Substitutions in a minibinder against a bacterial outer membrane β-barrel protein

The target is a bacterial outer membrane protein β-barrel domain-containing protein: MKKLGMFFIISLLLSSSSYARSDKNKTFGLMVMGNFQLIDTTPNLDPGYGGGLYFDYRFNQRFSITADAWLATHDGEGSSDGDNSIELLGIPTVTLKYYFMKDEASNWDPYAGIGVGLYALTEGSVENGTNGFGLGAQIDVGFDYYFNNSISAGFAGIFHSVGIVHSLGDGGSDSSAILPFSVVGKVGYHF

The starting binder has 63 residues: DEEEEEEKLEKLMEKLMPILLDAAIKIFKVTIEGSGNVFEKVLEILIDAYKKIAKAIKEYAEQ

Predicted starting complex, target first:
């Protein structure tokens, strides 16, 4: 098991030595994330974790667009009944990315991005759980590292800013804001 | 012709980025301030950004 894992890692490193960045324009990948609320809002979310999928289309050396869908679970501020979970979803979020480095000689491909998205907030097994629908923006800063022409790994920090609405009876509404920060690890298949 | 089409697309993306940045900054401001109906304020900002993006895409398509 350890020998197979080490062989895989060594093979990835050897593959990356032959070419800096992928010349493929499509990527499908997986994400894992930790979410943290850096600014107090109401509701205030405890740290959470989750994962998702992304698809990226690279237009050129400078720009790509990413669509992603993810789910993160957070502990709710609960009563003594035991903790309830709060699910935060981005479905979809779409980001326009700008890649800083022109030179394809580097295996590193850093970027910044600006996106918008649809968000949902649901309370899991909460009695009379409250659902919210959100609209927001995100600012991404991250990088991809290319192992070879097909496989990359990446890391990103994402600042989200989301306005959420919860429907009330009689056509009234209650609104709130959340500003989560996501730390994202990702792996991508380029094709 | 492919080189010319790529150049046009890149110019479109360069025009879109400031529109998105302005919208994101405004959204961050209203969510941090947290006063009034934040959702409606975010919606208004996104509608304004959509109008600007639609105009930019229309101009790109007419080239």
């Amino acid at each position: 098991m350890k020998k197979l894992g080490m062989f895989f890692i060594i093979s990835l490193l050897l593959s990356s030595s032959s070419y800096a960045r992928s010349d493929k324009n499509k990527t499908f990948g997986l994400m894992v994330m930790g979410n943290f609320q850096l600014i107090d809002t109401t509701p205030n979310l405890d740290p959470g974790y989750g994962g998702g999928l992304y698809f990226d289309y690279r237009f050129n050396q400078r720009f790509s667009i990413t669509a992603d869908a993810w789910l993160a679970t957070h502990d709710g501020e609960g009563s003594s009944d035991g903790d309830n979970s709060i699910e935060l979803l981005g479905i979809p979020t779409v980001t326009l990315k700008y890649y800083f480095m022109k030179d394809e000689a580097s295996n590193w491909d850093p970027y910044a991005g600006i996106g918008v998205g649809l968000y949902a907030l649901t309370e899991g097994s909460v009695e009379n759980g409250t659902n919210g629908f959100g609209l927001g923006a995100q600012i991404d800063v991250g990088f991809d590292y290319y192992f070879n022409n097909s496989i990359s790994a990446g890391f990103a920090g994402i600042f989200h800013s989301v306005g959420i609405v919860h429907s009330l009876g009689d056509g009234g509404s209650d609104s709130s804001a959340i500003l989560p920060f996501s730390v994202v690890g990702k792996v991508g298949y380029h094709f | 012709d492919e080189e010319e089409e790529e150049e046009k697309l890149e110019k479109l993306m360069e025009k879109l980025m400031p529109i998105l940045l302005d919208a994101a900054i405004k959204i961050f401001k209203v969510t941090i301030e947290g006063s009034g109906n934040v959702f409606e304020k975010v919606l208004e900002i996104l509608i304004d950004a959509y109008k600007k993006i639609a105009k930019a895409i229309k101009e790109y398509a007419e080239q």

The site is a largely hydrophobic surface on the target's β-strands, and the binder covers it with two helices joined by a loop. Helix 1 runs from target F59 and F63, past L96 and I114, to the region around S161. The loop lies by target S175, and helix 2 returns across L135 and its neighbors. All structures and outcomes here come from prediction, and none has been measured. Each design is made from the best one so far, the template, and compared with it.

1. E10N, in helix 1, gives a much better predicted binder. The glutamate rests against target F63; asparagine keeps that contact and adds a hydrogen bond to target N60. A shorter, neutral amide probably suits this spot, where a polar partner sits beside an aromatic ring. N10 is carried forward in the new template.

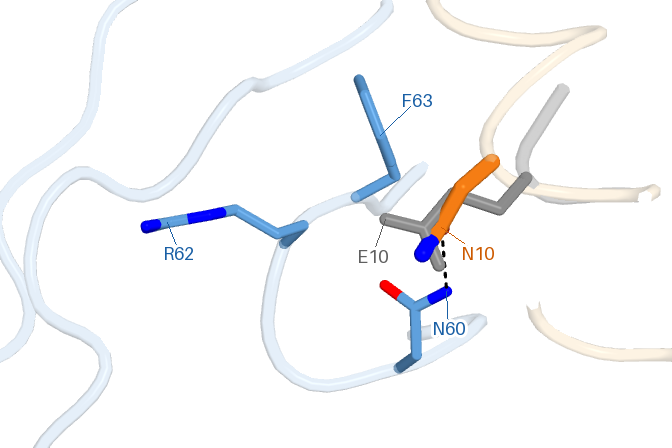
Binder E10N, with the old side chain in gray, the new one in orange, and target N60, R62 and F63 in blue. In every panel, a dashed line is a polar contact in that particular model; some don't hold up in repeat predictions, and the text doesn't count them.

2. L9Q and F28Y in helix 1, together with L43G in helix 2, are computed to be about neutral. Binder Q9 and G43 only graze target F59 and L135, respectively, where the leucines sit firmly. Y28 keeps target F159 and L179 but gives up I139, H160 and S161, and binder I27 and T31 lose hydrogen bonds to S161. T31 does gain target V162, but the contacts do not explain why the losses cost so little. The template stays.

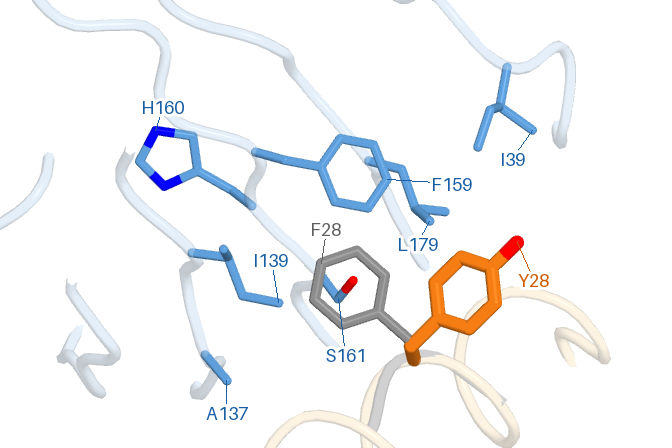
Binder F28Y among target I139, F159, H160, S161 and L179.

3. L20P, in the middle of helix 1, is computed to be strongly unfavorable. The leucine lies against target L96 and I114, whereas the proline variant cannot be placed reliably on the target. Proline lacks the backbone NH a helix needs, so it probably distorts the helix as well as removing hydrophobic contact.

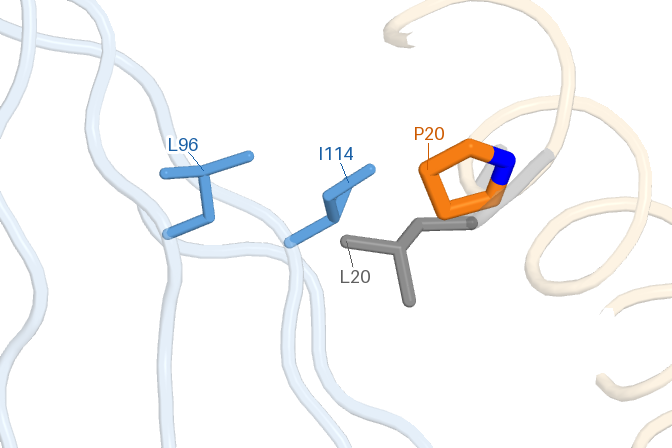
Binder L20P with target L96 and I114.

4. L20Q makes a much poorer predicted binder. Glutamine still reaches target L96 and I114, but binder M17 loses target K97 and Y98, while binder V38 gains contacts around target S175. Since glutamine is comfortable in helices, the likely cost is burying a polar amide against aliphatic side chains.

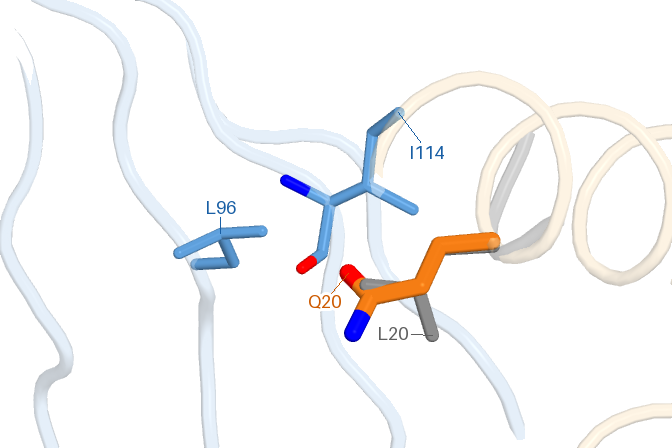
Binder L20Q with target L96 and I114.

5. F39H, near the start of helix 2, is computed to be unfavorable. Phenylalanine spreads over target F133, G134, L135, G163, I164 and V165, where the glycines leave room for a flat ring. Histidine retains only I164 and V165 from this patch and hydrogen-bonds to target S175. The new polar bonding apparently does not repay the lost hydrophobic coverage.

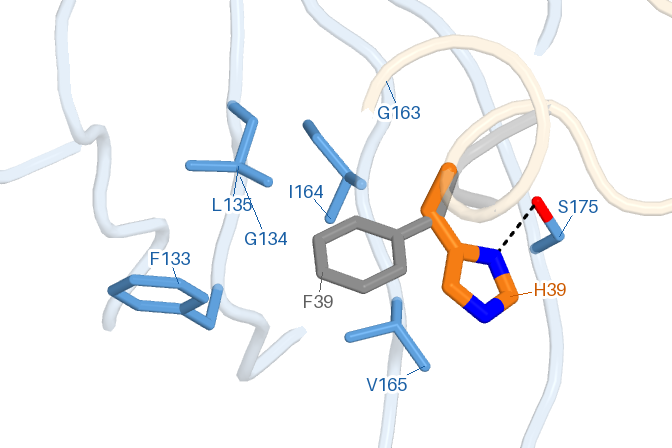
Binder F39H with target F133 to L135, G163 to V165, and S175.

6. With F39M, the design is a much poorer predicted binder. No dependable bound arrangement emerges, so there are no new contacts to read. Methionine is hydrophobic but flexible, which suggests that the patch around target G134 and G163 also needs the shape of a ring.

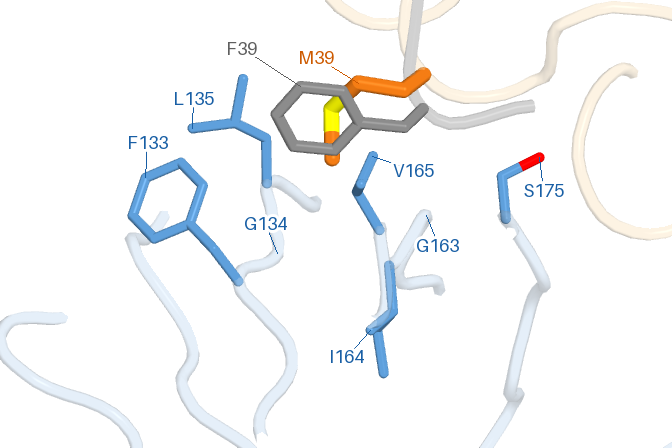
Binder F39M and the target residues around G134 and G163.

7. L20K, back in helix 1, is strongly unfavorable in the computation. Lysine touches target L96 and I114 as leucine does, and binder M17 trades target K97 for I114. Its methylenes can mimic part of leucine, but they presumably bring a charge into a place where it is poorly solvated.

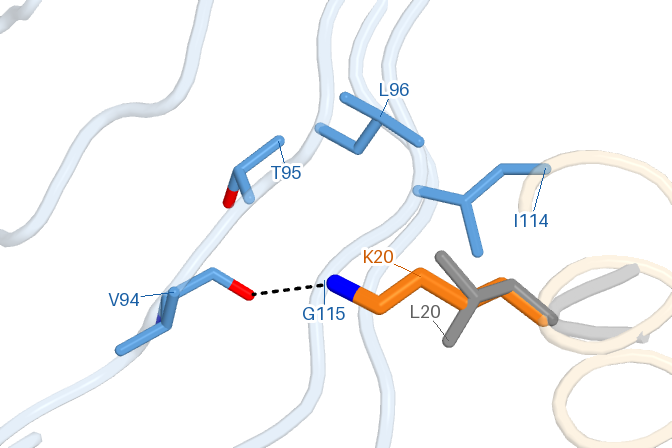
Binder L20K beside target V94, T95, L96, I114 and G115.

8. F39V yields a far poorer predicted binder, and its position on the target is uncertain. Valine is probably too short to span the surface that phenylalanine covers around target G134 and G163, and its β-branch is also less suited to a helix.

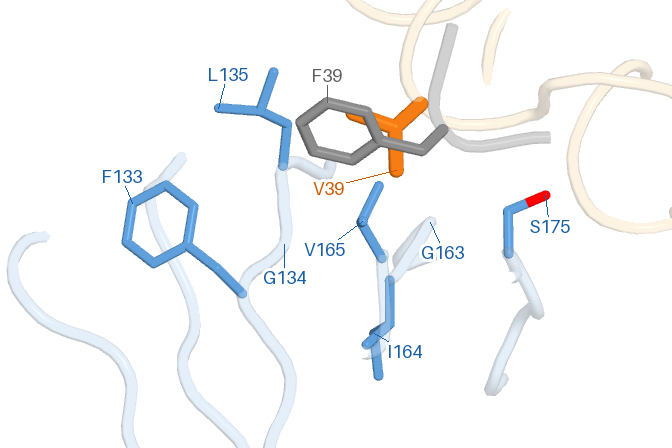
Binder F39V with target F133 to L135, G163 to V165, and S175.

9. N37L, in the binder's loop, is computed to be highly unfavorable. Asparagine hydrogen-bonds to target S175, which leucine merely brushes. The backbone of binder F39 picks up a bond to that serine, but far along helix 1, N10 and M17 lose target F63. The asparagine may help shape the turn and so set how both helices lie.

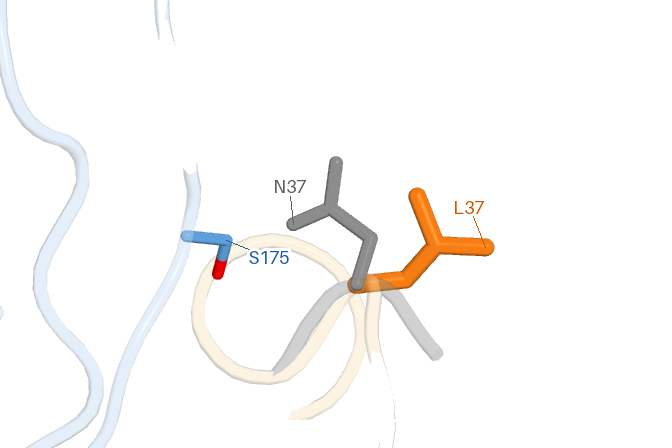
Binder N37L next to target S175.

10. L46A, in helix 2, produces a much poorer predicted binder. Leucine bridges target V116 and L135, while alanine hardly reaches L135, and binder M17 also loses target K97 and Y98. The truncation likely leaves a gap in the hydrophobic interface.

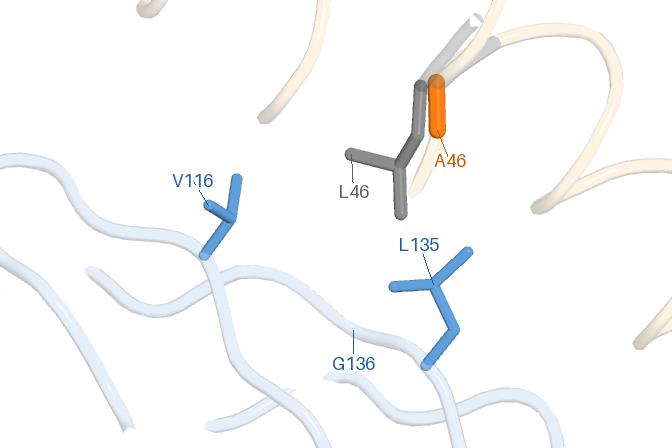
Binder L46A with target V116, L135 and G136.

11. L43A, a turn earlier in helix 2, produces a better predicted binder. Leucine leans on target L135, and alanine makes only glancing contact with it. Nothing new forms, so the contacts do not explain the gain. Binder F39, V42 and L46 also cover L135, which may make bulk here dispensable. A43 joins N10 in the template.

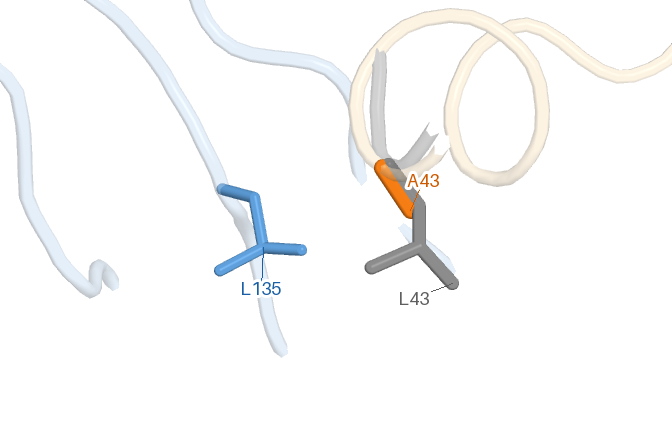
Binder L43A next to target L135.

12. E14M and I27N in helix 1, with A54V in helix 2, are computed to be favorable. Binder E14 has no persistent contact in the template, whereas M14 lies against target F63, a natural partner for methionine. N27 keeps isoleucine's contact with target A137 and its backbone bond to S161, and adds hydrogen bonds to that serine's backbone and side chain. Position 54 stays off the target, and binder L46 shifts from target V116 to G136. Either helix 1 change could plausibly help, but none of the substitutions is isolated. All three enter the template.

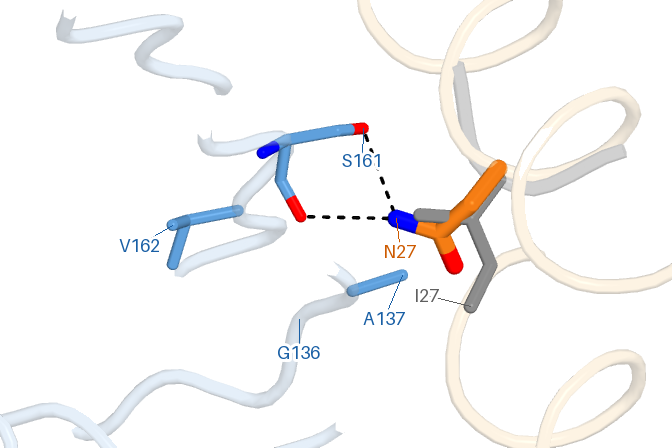
Binder I27N with target G136, A137, S161 and V162.

13. L20P, now on this template, again gives a much poorer predicted binder. Leucine's seat on target L96 and I114 gives way to a complex that cannot be modelled with confidence. The substitutions gained elsewhere apparently cannot offset a proline in mid-helix.

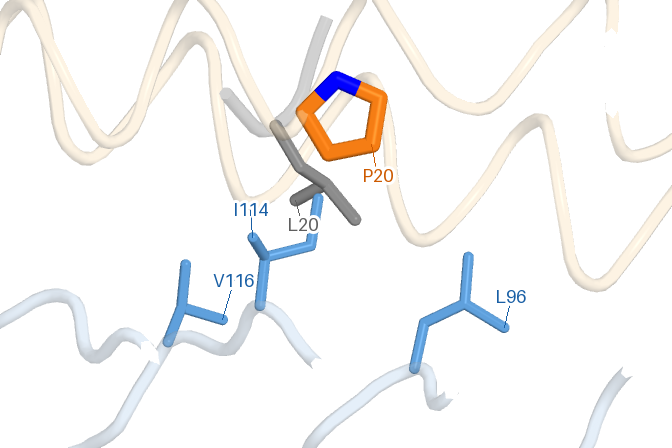
Binder L20P with target L96, I114 and V116.

14. L16T and I32T in helix 1, plus G36D in the loop, leave predicted binding about the same. T16 meets target L96 more fully than leucine does, while T32 largely lets go of target I39 and L179. D36, like the glycine, only skims target S175. Binder N37 and V38 lose their hydrogen bonds to that serine, as V38 settles against target S175, S176 and A177. Gains and losses may cancel, and the result hints that the cost of N37L involves more than a missing bond. The template is unchanged.

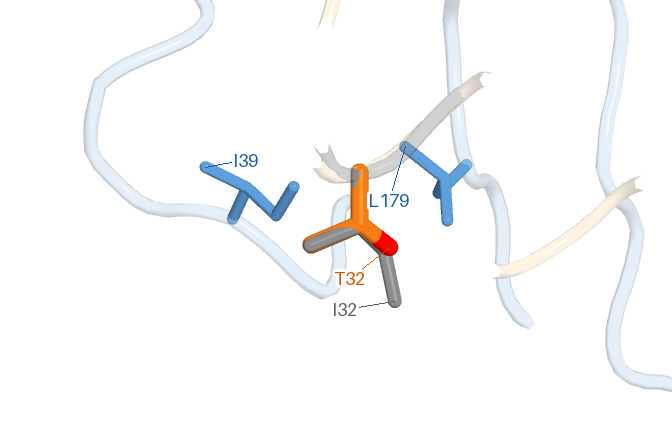
Binder I32T with target I39 and L179.

15. L9F, early in helix 1, is computed to be roughly neutral. Both side chains contact target F59, but with phenylalanine present, binder M13 no longer does. The larger ring seems to redistribute packing at this end of the interface without improving it, and L9 stays.

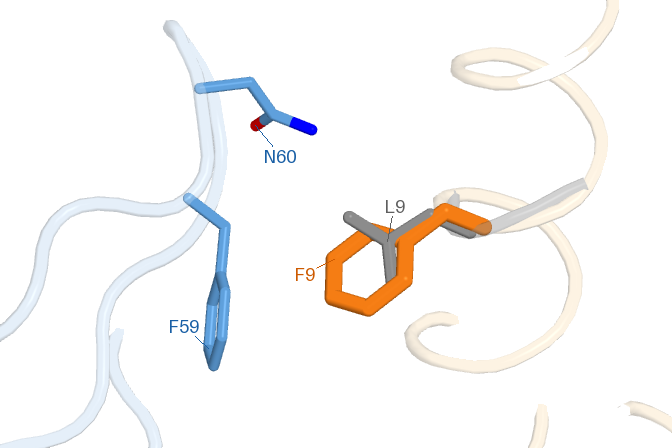
Binder L9F beside target F59 and N60.

16. F39Y is about as good a predicted binder as the template. Tyrosine covers the same target residues as phenylalanine, F133 to L135 and G163 to V165. Set beside histidine, methionine and valine, this suggests that the patch prefers a six-membered aromatic ring and tolerates the hydroxyl. F39 is retained.

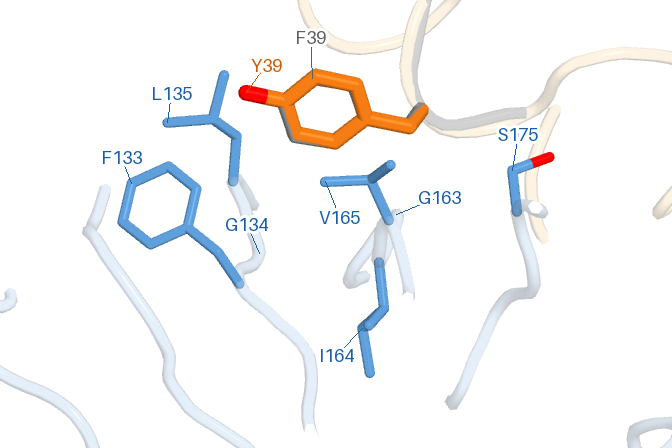
Binder F39Y with target F133 to L135, G163 to V165, and S175.

The best overall is design 12, which carries E10N, E14M, I27N, L43A and A54V. It is a much better predicted binder than the start, with a confidently modelled interface. Its sequence is: DEEEEEEKLNKLMMKLMPILLDAAIKNFKVTIEGSGNVFEKVAEILIDAYKKIVKAIKEYAEQ

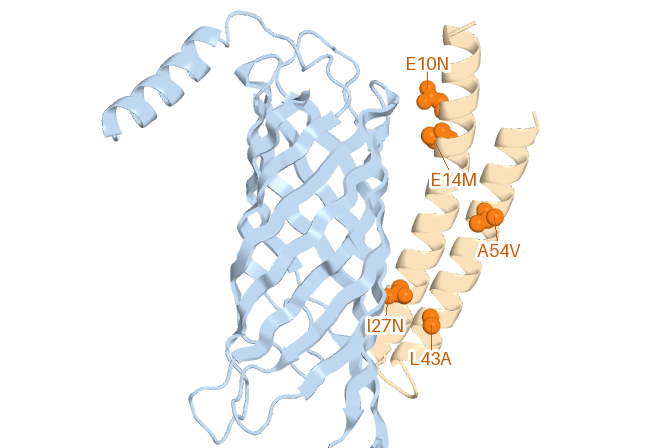
The final complex, with the target in pale blue, the binder in pale orange, and side chains that differ from the start as orange spheres.

Against this target, the predictions favor a hydrophobic face with a few well-placed polar groups. The clearest anchors are binder L20 on target L96 and I114, L46 on target L135, and phenylalanine or tyrosine at binder position 39 over target G134 and G163. Asparagine is favored where the target offers a polar partner: at binder position 10 for N60 and at 37 for S175. Binder N27 by target S161 and M14 on target F63 fit the same pattern, though they are supported only as part of a group. Alanine is preferred to leucine at binder position 43, and extra bulk at 9 brings no clear benefit. The predictions argue against proline, glutamine or lysine at binder position 20, a small polar ring or a nonaromatic side chain at 39, leucine at 37, and shortening 46 to alanine.